Side-chain changes in a nanobody designed against an S4 domain-containing protein

How can a nanobody grip a surface on which a few hydrophobic side chains lie scattered among glutamates and glycine-containing loops? It has to cover the nonpolar groups while leaving the acids and exposed backbone with hydrogen-bond partners or access to water. The target here was an RNA-binding S4 domain-containing protein from Eubacteriales. All structures and outcomes came from comparing computed models of the interface, and none was measured.

Target sequence: MKQQISIDTPFIRLCDLLKYSGAAETGGQAKLVIQSGEVLVNGEVCTMRGKKLYHGDVAAYGGAEYEVCAPSSGSPAPEDPDTAAQPNTPHAGT

Starting nanobody: QVQLQESGGGLEQAGDSLRLSCAASGLIPNVAGSGWFRQAPGKEREFVAYIGVLTGSLYYTNSVKGRFTISRDNAKNTVYLQMNSLKPEDTAVYYCARIALRDSYYGREVFYYWGQGTQVTVSS

Predicted starting complex, target first:
């Protein structure tokens, strides 16, 4: 089964894609199947729950495919919104 | 030291069937799954089929769905690819792989152990 999964951001993390698409019911389930090597991204085994998937990327699990459809179809978007949101930066308080 | 040996390749006619085998000569720790890949002349190696160890999940590239079947025999440490309804576009060198996982400080790394490849040629 192949599904197209529309998102309103440049990317979605692999664990979130599995939850958002309904392939996994919980974050724990998503973590387990990813870290066990049961999930492919673009035909390659991926164990990184936080792997960023952009427009056109395909995750495969359980005999189904989930293709990411982002609003900027031509954007390569290697820009990392997590970096722009400053991981671990104490910006919110300072 | 581990080596993977593919066998069963050959010359076939369109519509025929062929079964590839891939035996490993040793133990690979922490195998997450096994796969088949192929490389057609002038093209990059592409994924064909995968079987995961944890749940036995099966995944196939779209062009082979319904025609190819991956399976494994754990007692013989062997992975198979049954190829039915062969088409000229299936012509390629087929590689088997074992996909192993290794935990590191920064995460879980994926390692591919590759076979040498076997030629499959399908004529009209």
């Amino acid at each position: 089964m192949k599904q197209q999964i529309s998102i309103d951001t440049p990317f979605i993390r692999l664990c979130d894609l599995l939850k958002y698409s309904g392939a996994a019911e919980t974050g724990g389930q998503a973590k387990l199947v990813i870290q066990s090597g049961e999930v492919l991204v673009n035909g390659e085994v991926c164990t990184m729950r936080g792997k960023k998937l952009y427009h056109g990327d395909v995750a495969a699990y359980g005999g189904a495919e989930y293709e990411v459809c982002a609003p900027s179809s031509g954007s390569p978007a290697p820009e990392d919104p997590d970096t722009a949101a400053q991981p671990n930066t104490p910006h919110a308080g300072t | 030291q581990v080596q993977l040996q593919e066998s069963g390749g050959g010359l076939e006619q369109a519509g025929d069937s062929l079964r590839l085998s891939c035996a490993a000569s040793g133990l690979i720790p922490n195998v997450a799954g096994s796969g088949w890949f192929r490389q057609a002349p002038g093209k990059e190696r592409e994924f064909v089929a995968y079987i995961g160890v944890l749940t036995g999940s099966l995944y196939y590239t779209n062009s082979v769905k319904g025609r190819f079947t991956i399976s494994r025999d754990n007692a013989k440490n062997t992975v198979y690819l049954q190829m039915n309804s062969l088409k000229p576009e299936d012509t390629a060198v087929y590689y088997c792989a074992r996909i192993a996982l290794r935990d590191s400080y920064y995460g879980r790394e994926v390692f591919y152990y590759w076979g040498q490849g076997t030629q499959v040629t399908v004529s009209s």

Residues are numbered sequentially along each chain, without an antibody numbering scheme, and CDR1 to CDR3 are the nanobody's variable loops. Every change was made in the nanobody, and each round was built on and compared with the best design so far.

Round 1. Lysine in place of Tyr50, in CDR2, was predicted to weaken binding greatly. The tyrosine had rested against target Leu40 and Val45 and hydrogen-bonded to the backbone of target Gly37. The variant could not be placed reliably on the target, perhaps because a flexible, charged side chain made a poor cover for this hydrophobic patch. Tyr50 was kept.

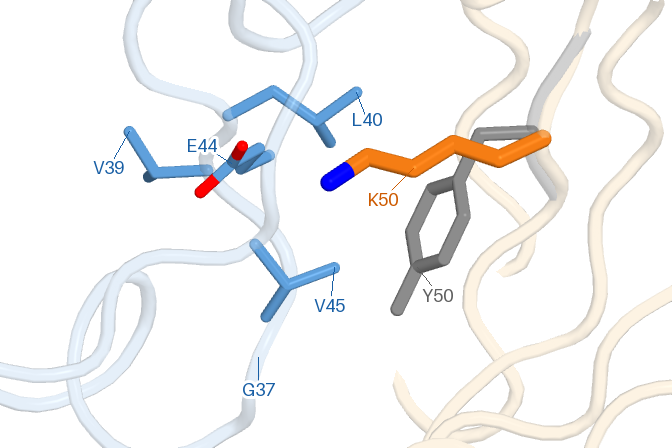
Lysine in place of Tyr50 near target Gly37, Leu40 and Val45, with the old side chain gray, the new one orange and target residues blue. Each close-up shows one of several predicted models, with close polar atoms joined by dashes; the text goes by what most predictions agree on, which may be fewer bonds.

Round 2. Lysine in place of Thr55 in CDR2, with leucine in place of Val110 and asparagine in place of Tyr112 in CDR3, was predicted to be highly damaging. Thr55 had hydrogen-bonded to target Glu38 through both side chain and backbone, Val110 had touched target Val45 and Thr47, and Tyr112 had bonded to the backbone of that valine. Although lysine can pair with glutamate, no dependable complex emerged. Blame could not be divided among the changes, and all were dropped.

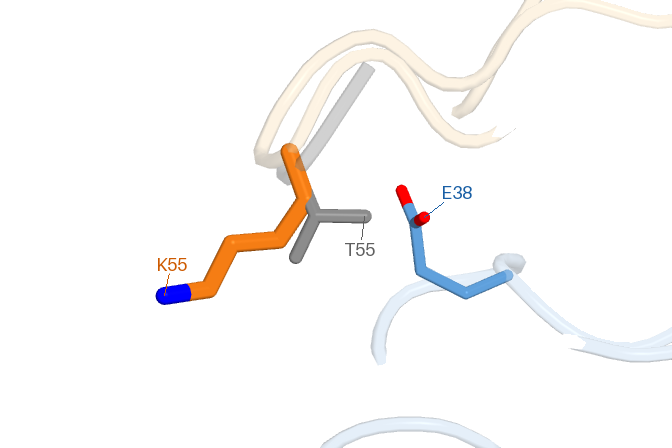
Lysine in place of Thr55 beside target Glu38.

Round 3. With methionine in place of Tyr59, in CDR2, the nanobody was predicted to bind more tightly. Both residues lay against target Leu40 and Ala60, but methionine reached target Tyr61 and gave up the tyrosine's packing and hydrogen bond with target Glu65. A flexible nonpolar chain may have fitted this arrangement of the interface well enough to outweigh the lost bond. Met59 was carried forward.

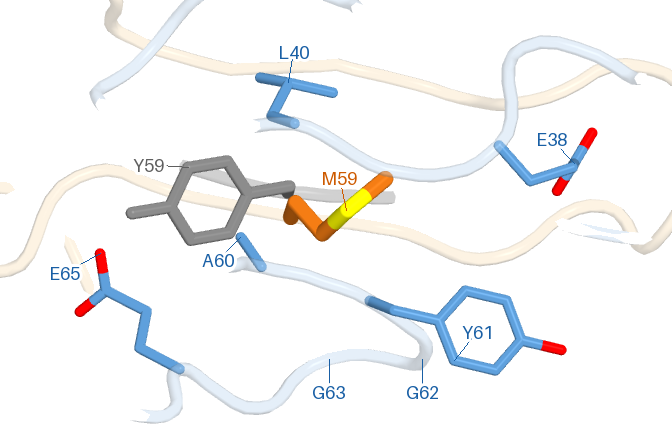
Methionine in place of Tyr59 among target Leu40, Ala60, Tyr61 and Glu65.

Round 4. Tyrosine in place of Met59, with alanine in place of Ile99 and proline in place of Arg108 in CDR3, was predicted to weaken binding sharply. Besides undoing the previous gain, this shortened a side chain that had touched target Val45 and removed an arginine that had engaged target Gln35 and Thr47. The variant's position on the target was uncertain, the effects could not be separated, and it was set aside.

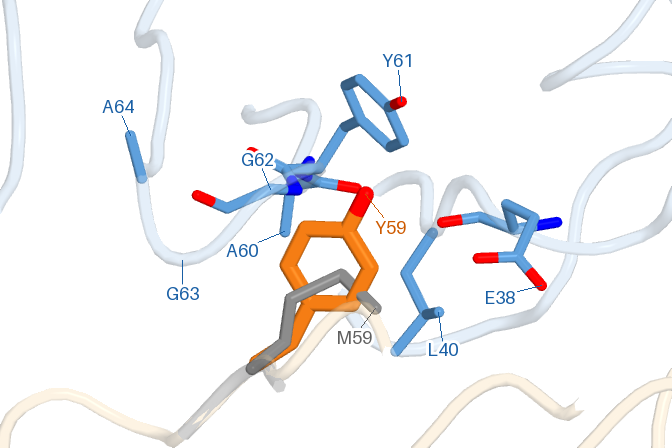
Tyrosine in place of Met59 near target Leu40, Ala60 and Tyr61.

Round 5. Proline in place of Arg108, tried alone, was predicted to be severely damaging. The arginine had lain against target Gln35 and Thr47, bonding to the backbone of the first and using its own backbone to bond to the second. Proline lacks both the long side chain and a backbone NH, and it restricts loop shape, any of which might explain why no reliable complex was obtained. Arg108 stayed.

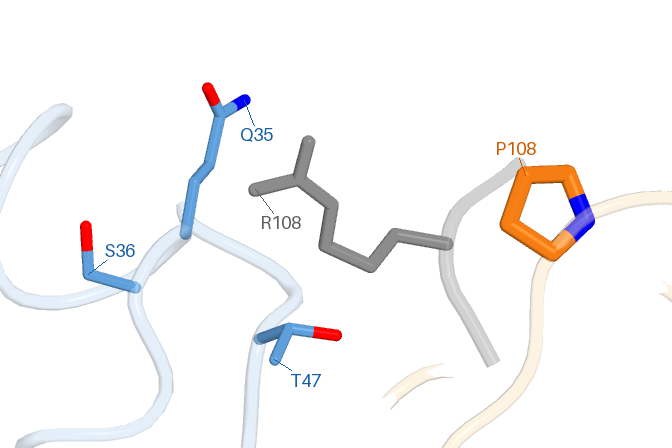
Proline in place of Arg108 beside target Gln35, Ser36 and Thr47.

Round 6. Given histidine in place of Tyr50, the design was predicted to bind far more weakly. No clear binding geometry was found. With the surrounding residues as they stood, the shorter, more polar ring probably could not both cover target Leu40 and Val45 and reach the backbone of target Gly37. The change was not adopted.

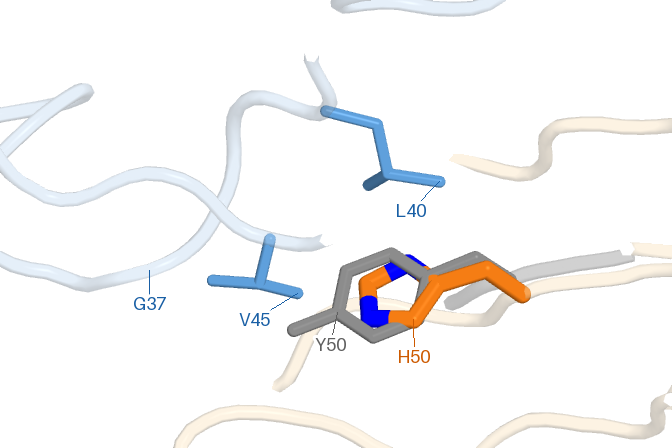
Histidine in place of Tyr50 with target Gly37, Leu40 and Val45.

Round 7. Isoleucine in place of Leu54, tyrosine in place of Met59 and glycine in place of Tyr105 were together predicted to be very damaging. Leu54, in CDR2, had touched target Leu32, Ser36 and Glu38, whereas Tyr105, in CDR3, had no consistent partner. Branching nearer the backbone, loss of the methionine's fit or a looser CDR3 could each have contributed. The variant had no trustworthy placement and was discarded.

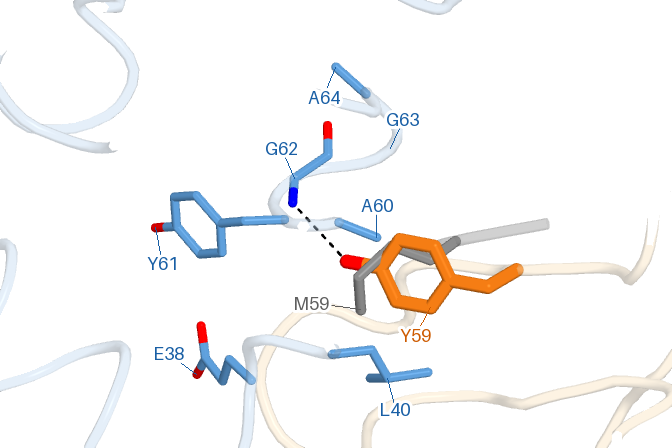
Tyrosine in place of Met59 with target Leu40 and Ala60 through Ala64.

Round 8. Leucine in place of Tyr50 was predicted to weaken binding substantially. Leucine only grazed target Leu40, losing the contact with target Val45 and the bond to target Gly37. A new contact between nanobody Leu101 and that glycine did not compensate. Hydrophobicity alone thus seemed insufficient at position 50, and the round 3 variant remained the best design so far.

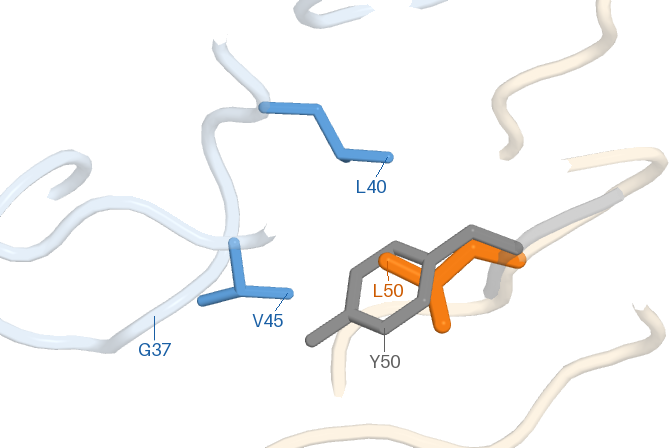
Leucine in place of Tyr50 near target Gly37, Leu40 and Val45.

Round 9. Isoleucine in place of Leu58, valine in place of Ile99 and proline in place of Val110 were jointly predicted to be advantageous. Each position kept its partners: 58, in CDR2, bonded backbone to backbone with target Gly63, 99 touched target Val45, and 110 touched target Val45 and Thr47. Nanobody Ala32 gained contact with target Gly37, while Met59 lost target Leu40 and Arg108 lost its bond to target Gln35 and its packing against target Thr47. These contacts did not readily explain the gain. All three changes were carried forward.

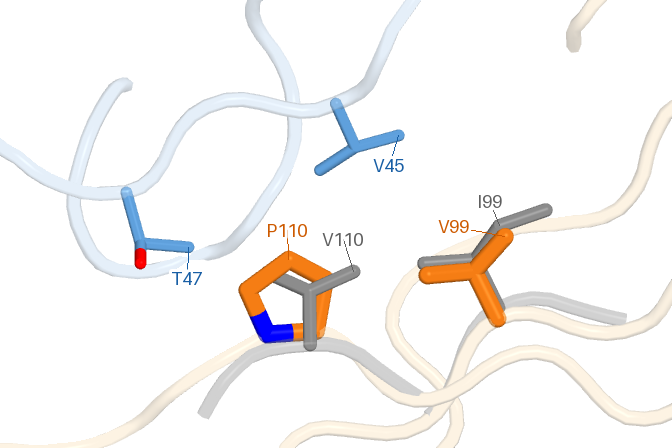
Proline in place of Val110 and valine in place of Ile99 beside target Val45 and Thr47.

Round 10. With tyrosine in place of Met59 as the only change, the nanobody was predicted to bind much more weakly. The ring gave up target Ala60, kept Tyr61, added Leu40, Gly62 and Gly63, and bonded to the target's Glu38 backbone. However, nanobody Leu54 lost target Leu32 and Ser36, and nanobody Ser57 lost its bond to target Gly62. In this setting, accommodating the ring apparently disturbed the rest of CDR2. Met59 was retained.

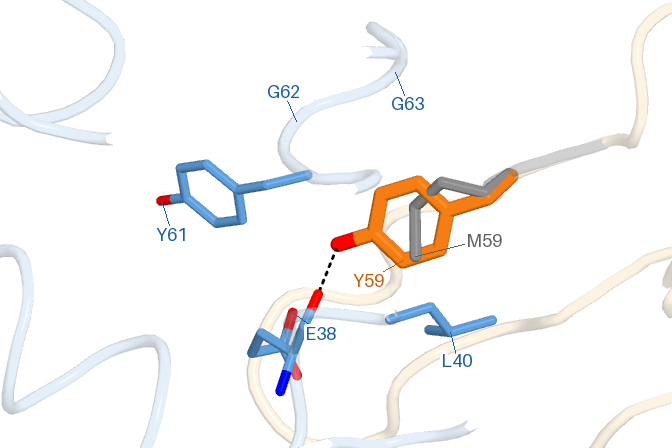
Tyrosine in place of Met59 among target Glu38, Leu40, Tyr61, Gly62 and Gly63.

Round 11. Alanine in place of Val53, threonine in place of Ile58 and phenylalanine in place of Tyr112 were predicted to be strongly damaging as a set. Val53 and Ile58 had used their backbones to bond to target Glu38 and Gly63, so their replacement may have acted through loop shape. Phenylalanine lacked the hydroxyl that had bonded to the backbone of target Val45. With no credible complex to inspect, the cause remained open, and none was kept.

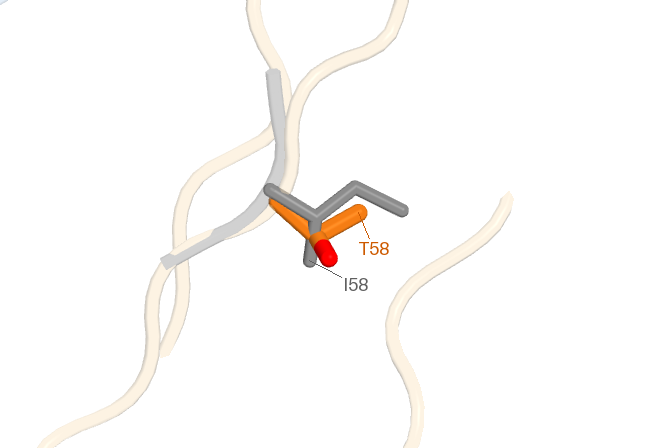
Threonine in place of Ile58, with no target residue near enough to be drawn.

Round 12. Leucine in place of Tyr50, asparagine in place of Gly52 and glutamate in place of Leu54, all in CDR2, were predicted to weaken binding greatly. Gly52 had just brushed target Glu38 and Leu54 had leaned on it, so crowding and repulsion between like charges were plausible. Leucine at 50 had also fared badly alone. The variant could not be positioned with confidence and was dropped.

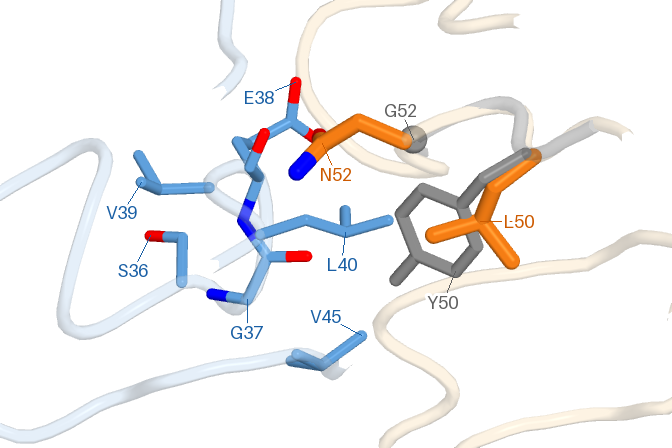
Leucine in place of Tyr50 and asparagine in place of Gly52 near target Gly37, Glu38, Leu40 and Val45.

Round 13. A variant with threonine in place of Tyr50, isoleucine in place of Leu54 and phenylalanine in place of Ser57 was predicted to bind far more weakly. Ser57 had sat against target Tyr61 and bonded to the backbone of target Gly62, a bond that a phenyl ring cannot make. Threonine also lacked the reach of Tyr50. Either loss, or the reshaped side chain at 54, might have mattered, but the complex was too uncertain to tell. The round 9 design stood.

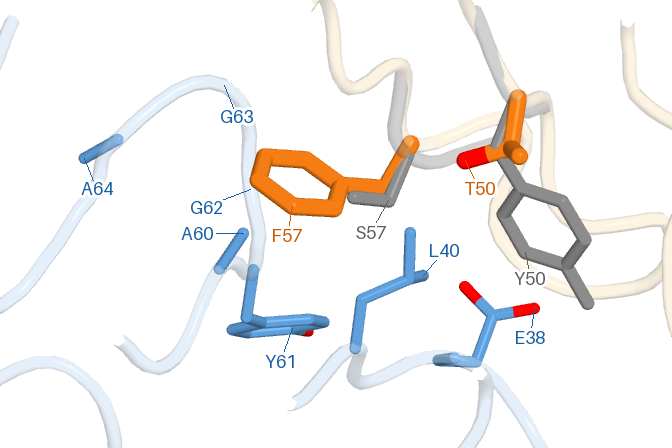
Phenylalanine in place of Ser57 and threonine in place of Tyr50 near target Glu38, Leu40, Tyr61 and Gly62.

Round 14. Valine in place of Pro110 was predicted to be tolerated, leaving binding about the same. Valine kept target Val45 but lost target Thr47, which nanobody Leu101 and Arg108 now touched instead. Arg108 also regained its bond to target Gln35. These exchanges may have cancelled out, and Pro110 was kept.

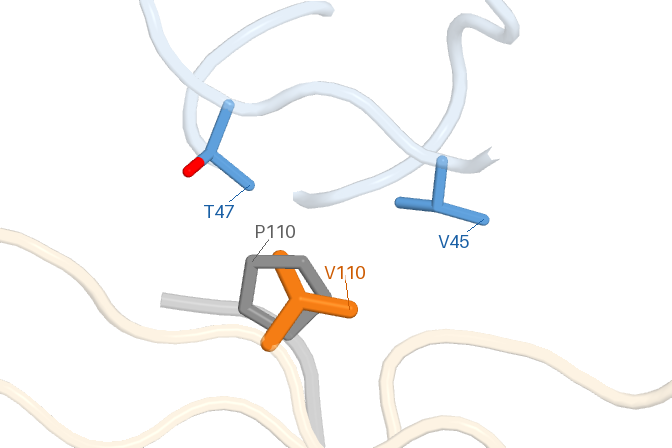
Valine in place of Pro110 beside target Val45 and Thr47.

Round 15. Histidine in place of Tyr50, tyrosine in place of Met59 and isoleucine in place of Leu101 were together predicted to strengthen binding. The nanobody shifted on the target. Tyr59 kept the methionine's partners, target Ala60 and Tyr61, added target Gly63 and Glu65, and hydrogen-bonded to the target backbone at Tyr61, Gly62 and Gly63. His50 touched only target Leu40, and position 101, in CDR3, moved from target Ser36 to Gly37. Framework Phe37 gained target Glu44, and Arg108 bonded again to target Gln35. In exchange, nanobody Phe47, Val53 and Leu54 lost contacts with target Leu40, Glu38 and Leu32, respectively. His50 and Tyr59 had each been predicted to be very damaging alone, so the changes probably depended on one another, perhaps because the smaller ring at 50 allowed a shift that seated Tyr59. All three were carried forward.

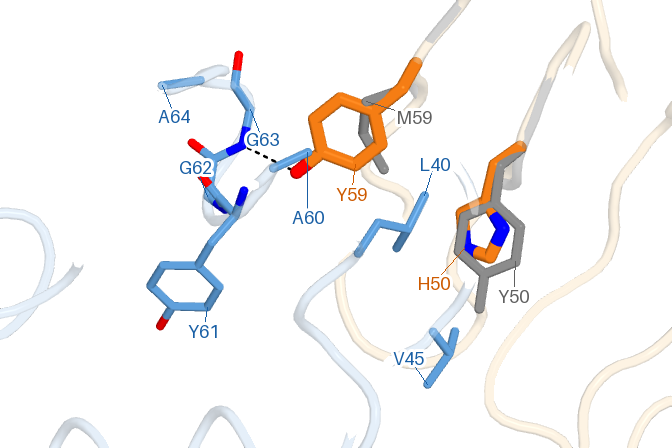
Tyrosine in place of Met59 and histidine in place of Tyr50 with target Leu40, Val45 and Ala60 through Ala64.

Round 16. Tryptophan in place of Ala32, in CDR1, was predicted to be damaging. It kept the contact with target Gly37 and added a bond to that residue's backbone, but nanobody Leu54 no longer rested on target Glu38. The bulky indole may have displaced CDR2 at a cost greater than the new bond repaid. Ala32 stayed.

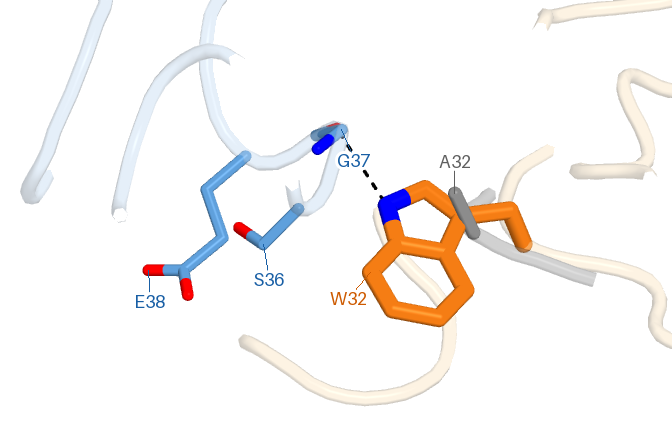
Tryptophan in place of Ala32 near target Ser36, Gly37 and Glu38.

Round 17. With valine in place of Pro110, the round 15 design was predicted to bind more weakly. Both residues touched target Val45 and Thr47. Nanobody Arg108 gained packing against that threonine, while Ala32 lost target Gly37. Since the same change had been neutral in round 14, proline's rigidity may have mattered more in the shifted arrangement. Pro110 was retained.

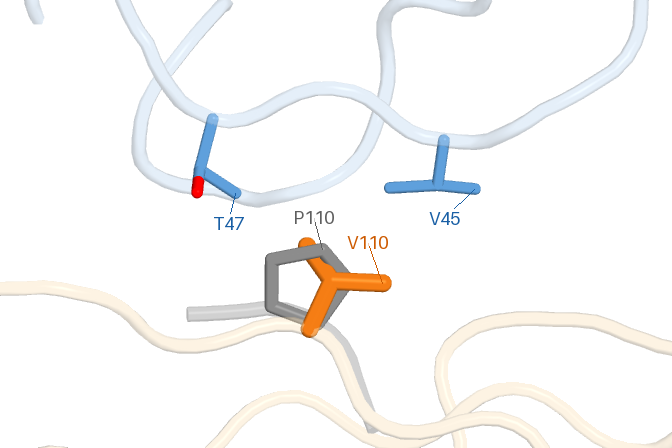
Valine in place of Pro110 with target Val45 and Thr47.

The best design overall came from round 15 and was predicted to bind far more tightly than the starting nanobody. It differed by His50, Ile58, Val99, Ile101 and Pro110, with position 59 back at its original tyrosine.

Final nanobody: QVQLQESGGGLEQAGDSLRLSCAASGLIPNVAGSGWFRQAPGKEREFVAHIGVLTGSIYYTNSVKGRFTISRDNAKNTVYLQMNSLKPEDTAVYYCARVAIRDSYYGREPFYYWGQGTQVTVSS

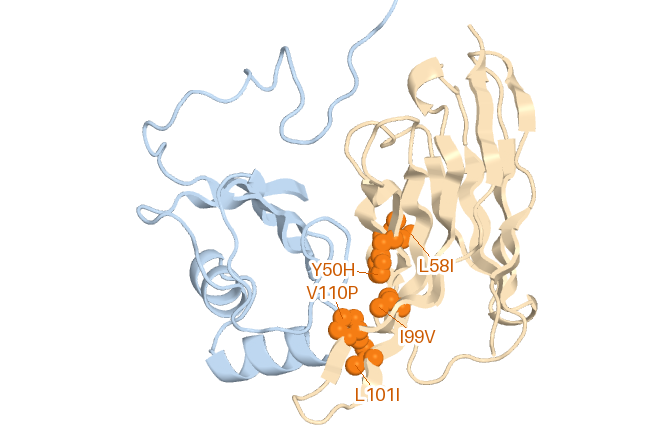
The whole final complex, with the target pale blue, the nanobody pale orange and side chains that differ from the start as orange spheres.

For this target, the predictions favored hydrogen bonds to exposed backbone arranged around compact hydrophobic packing. Nanobody Tyr59 supplied a ring and bonding capacity for the target's Tyr61 to Gly63 segment, Arg108 bridged target Gln35 and Thr47, and the Tyr112 hydroxyl reached the backbone of target Val45. Small nonpolar residues at 99 and 110 covered that valine, while Ala32 and Ile101 met target Gly37 and Leu54 met target Glu38. Position 50 did best with a polar aromatic ring over target Leu40: tyrosine, or histidine when accompanied by Tyr59 and Ile101. In the framework, Phe37 and Phe47 touched target Glu44 and Gly43, and Lys65 formed a salt bridge with target Glu65, although none of these was varied.

The predictions disfavored proline at 108, lysine or leucine at 50, and tryptophan at 32, and showed that added local contacts could accompany a poorer design when CDR2 lost its hold elsewhere. They favored choosing positions 50, 59 and 101 together, since changes that were damaging singly proved advantageous in that combination.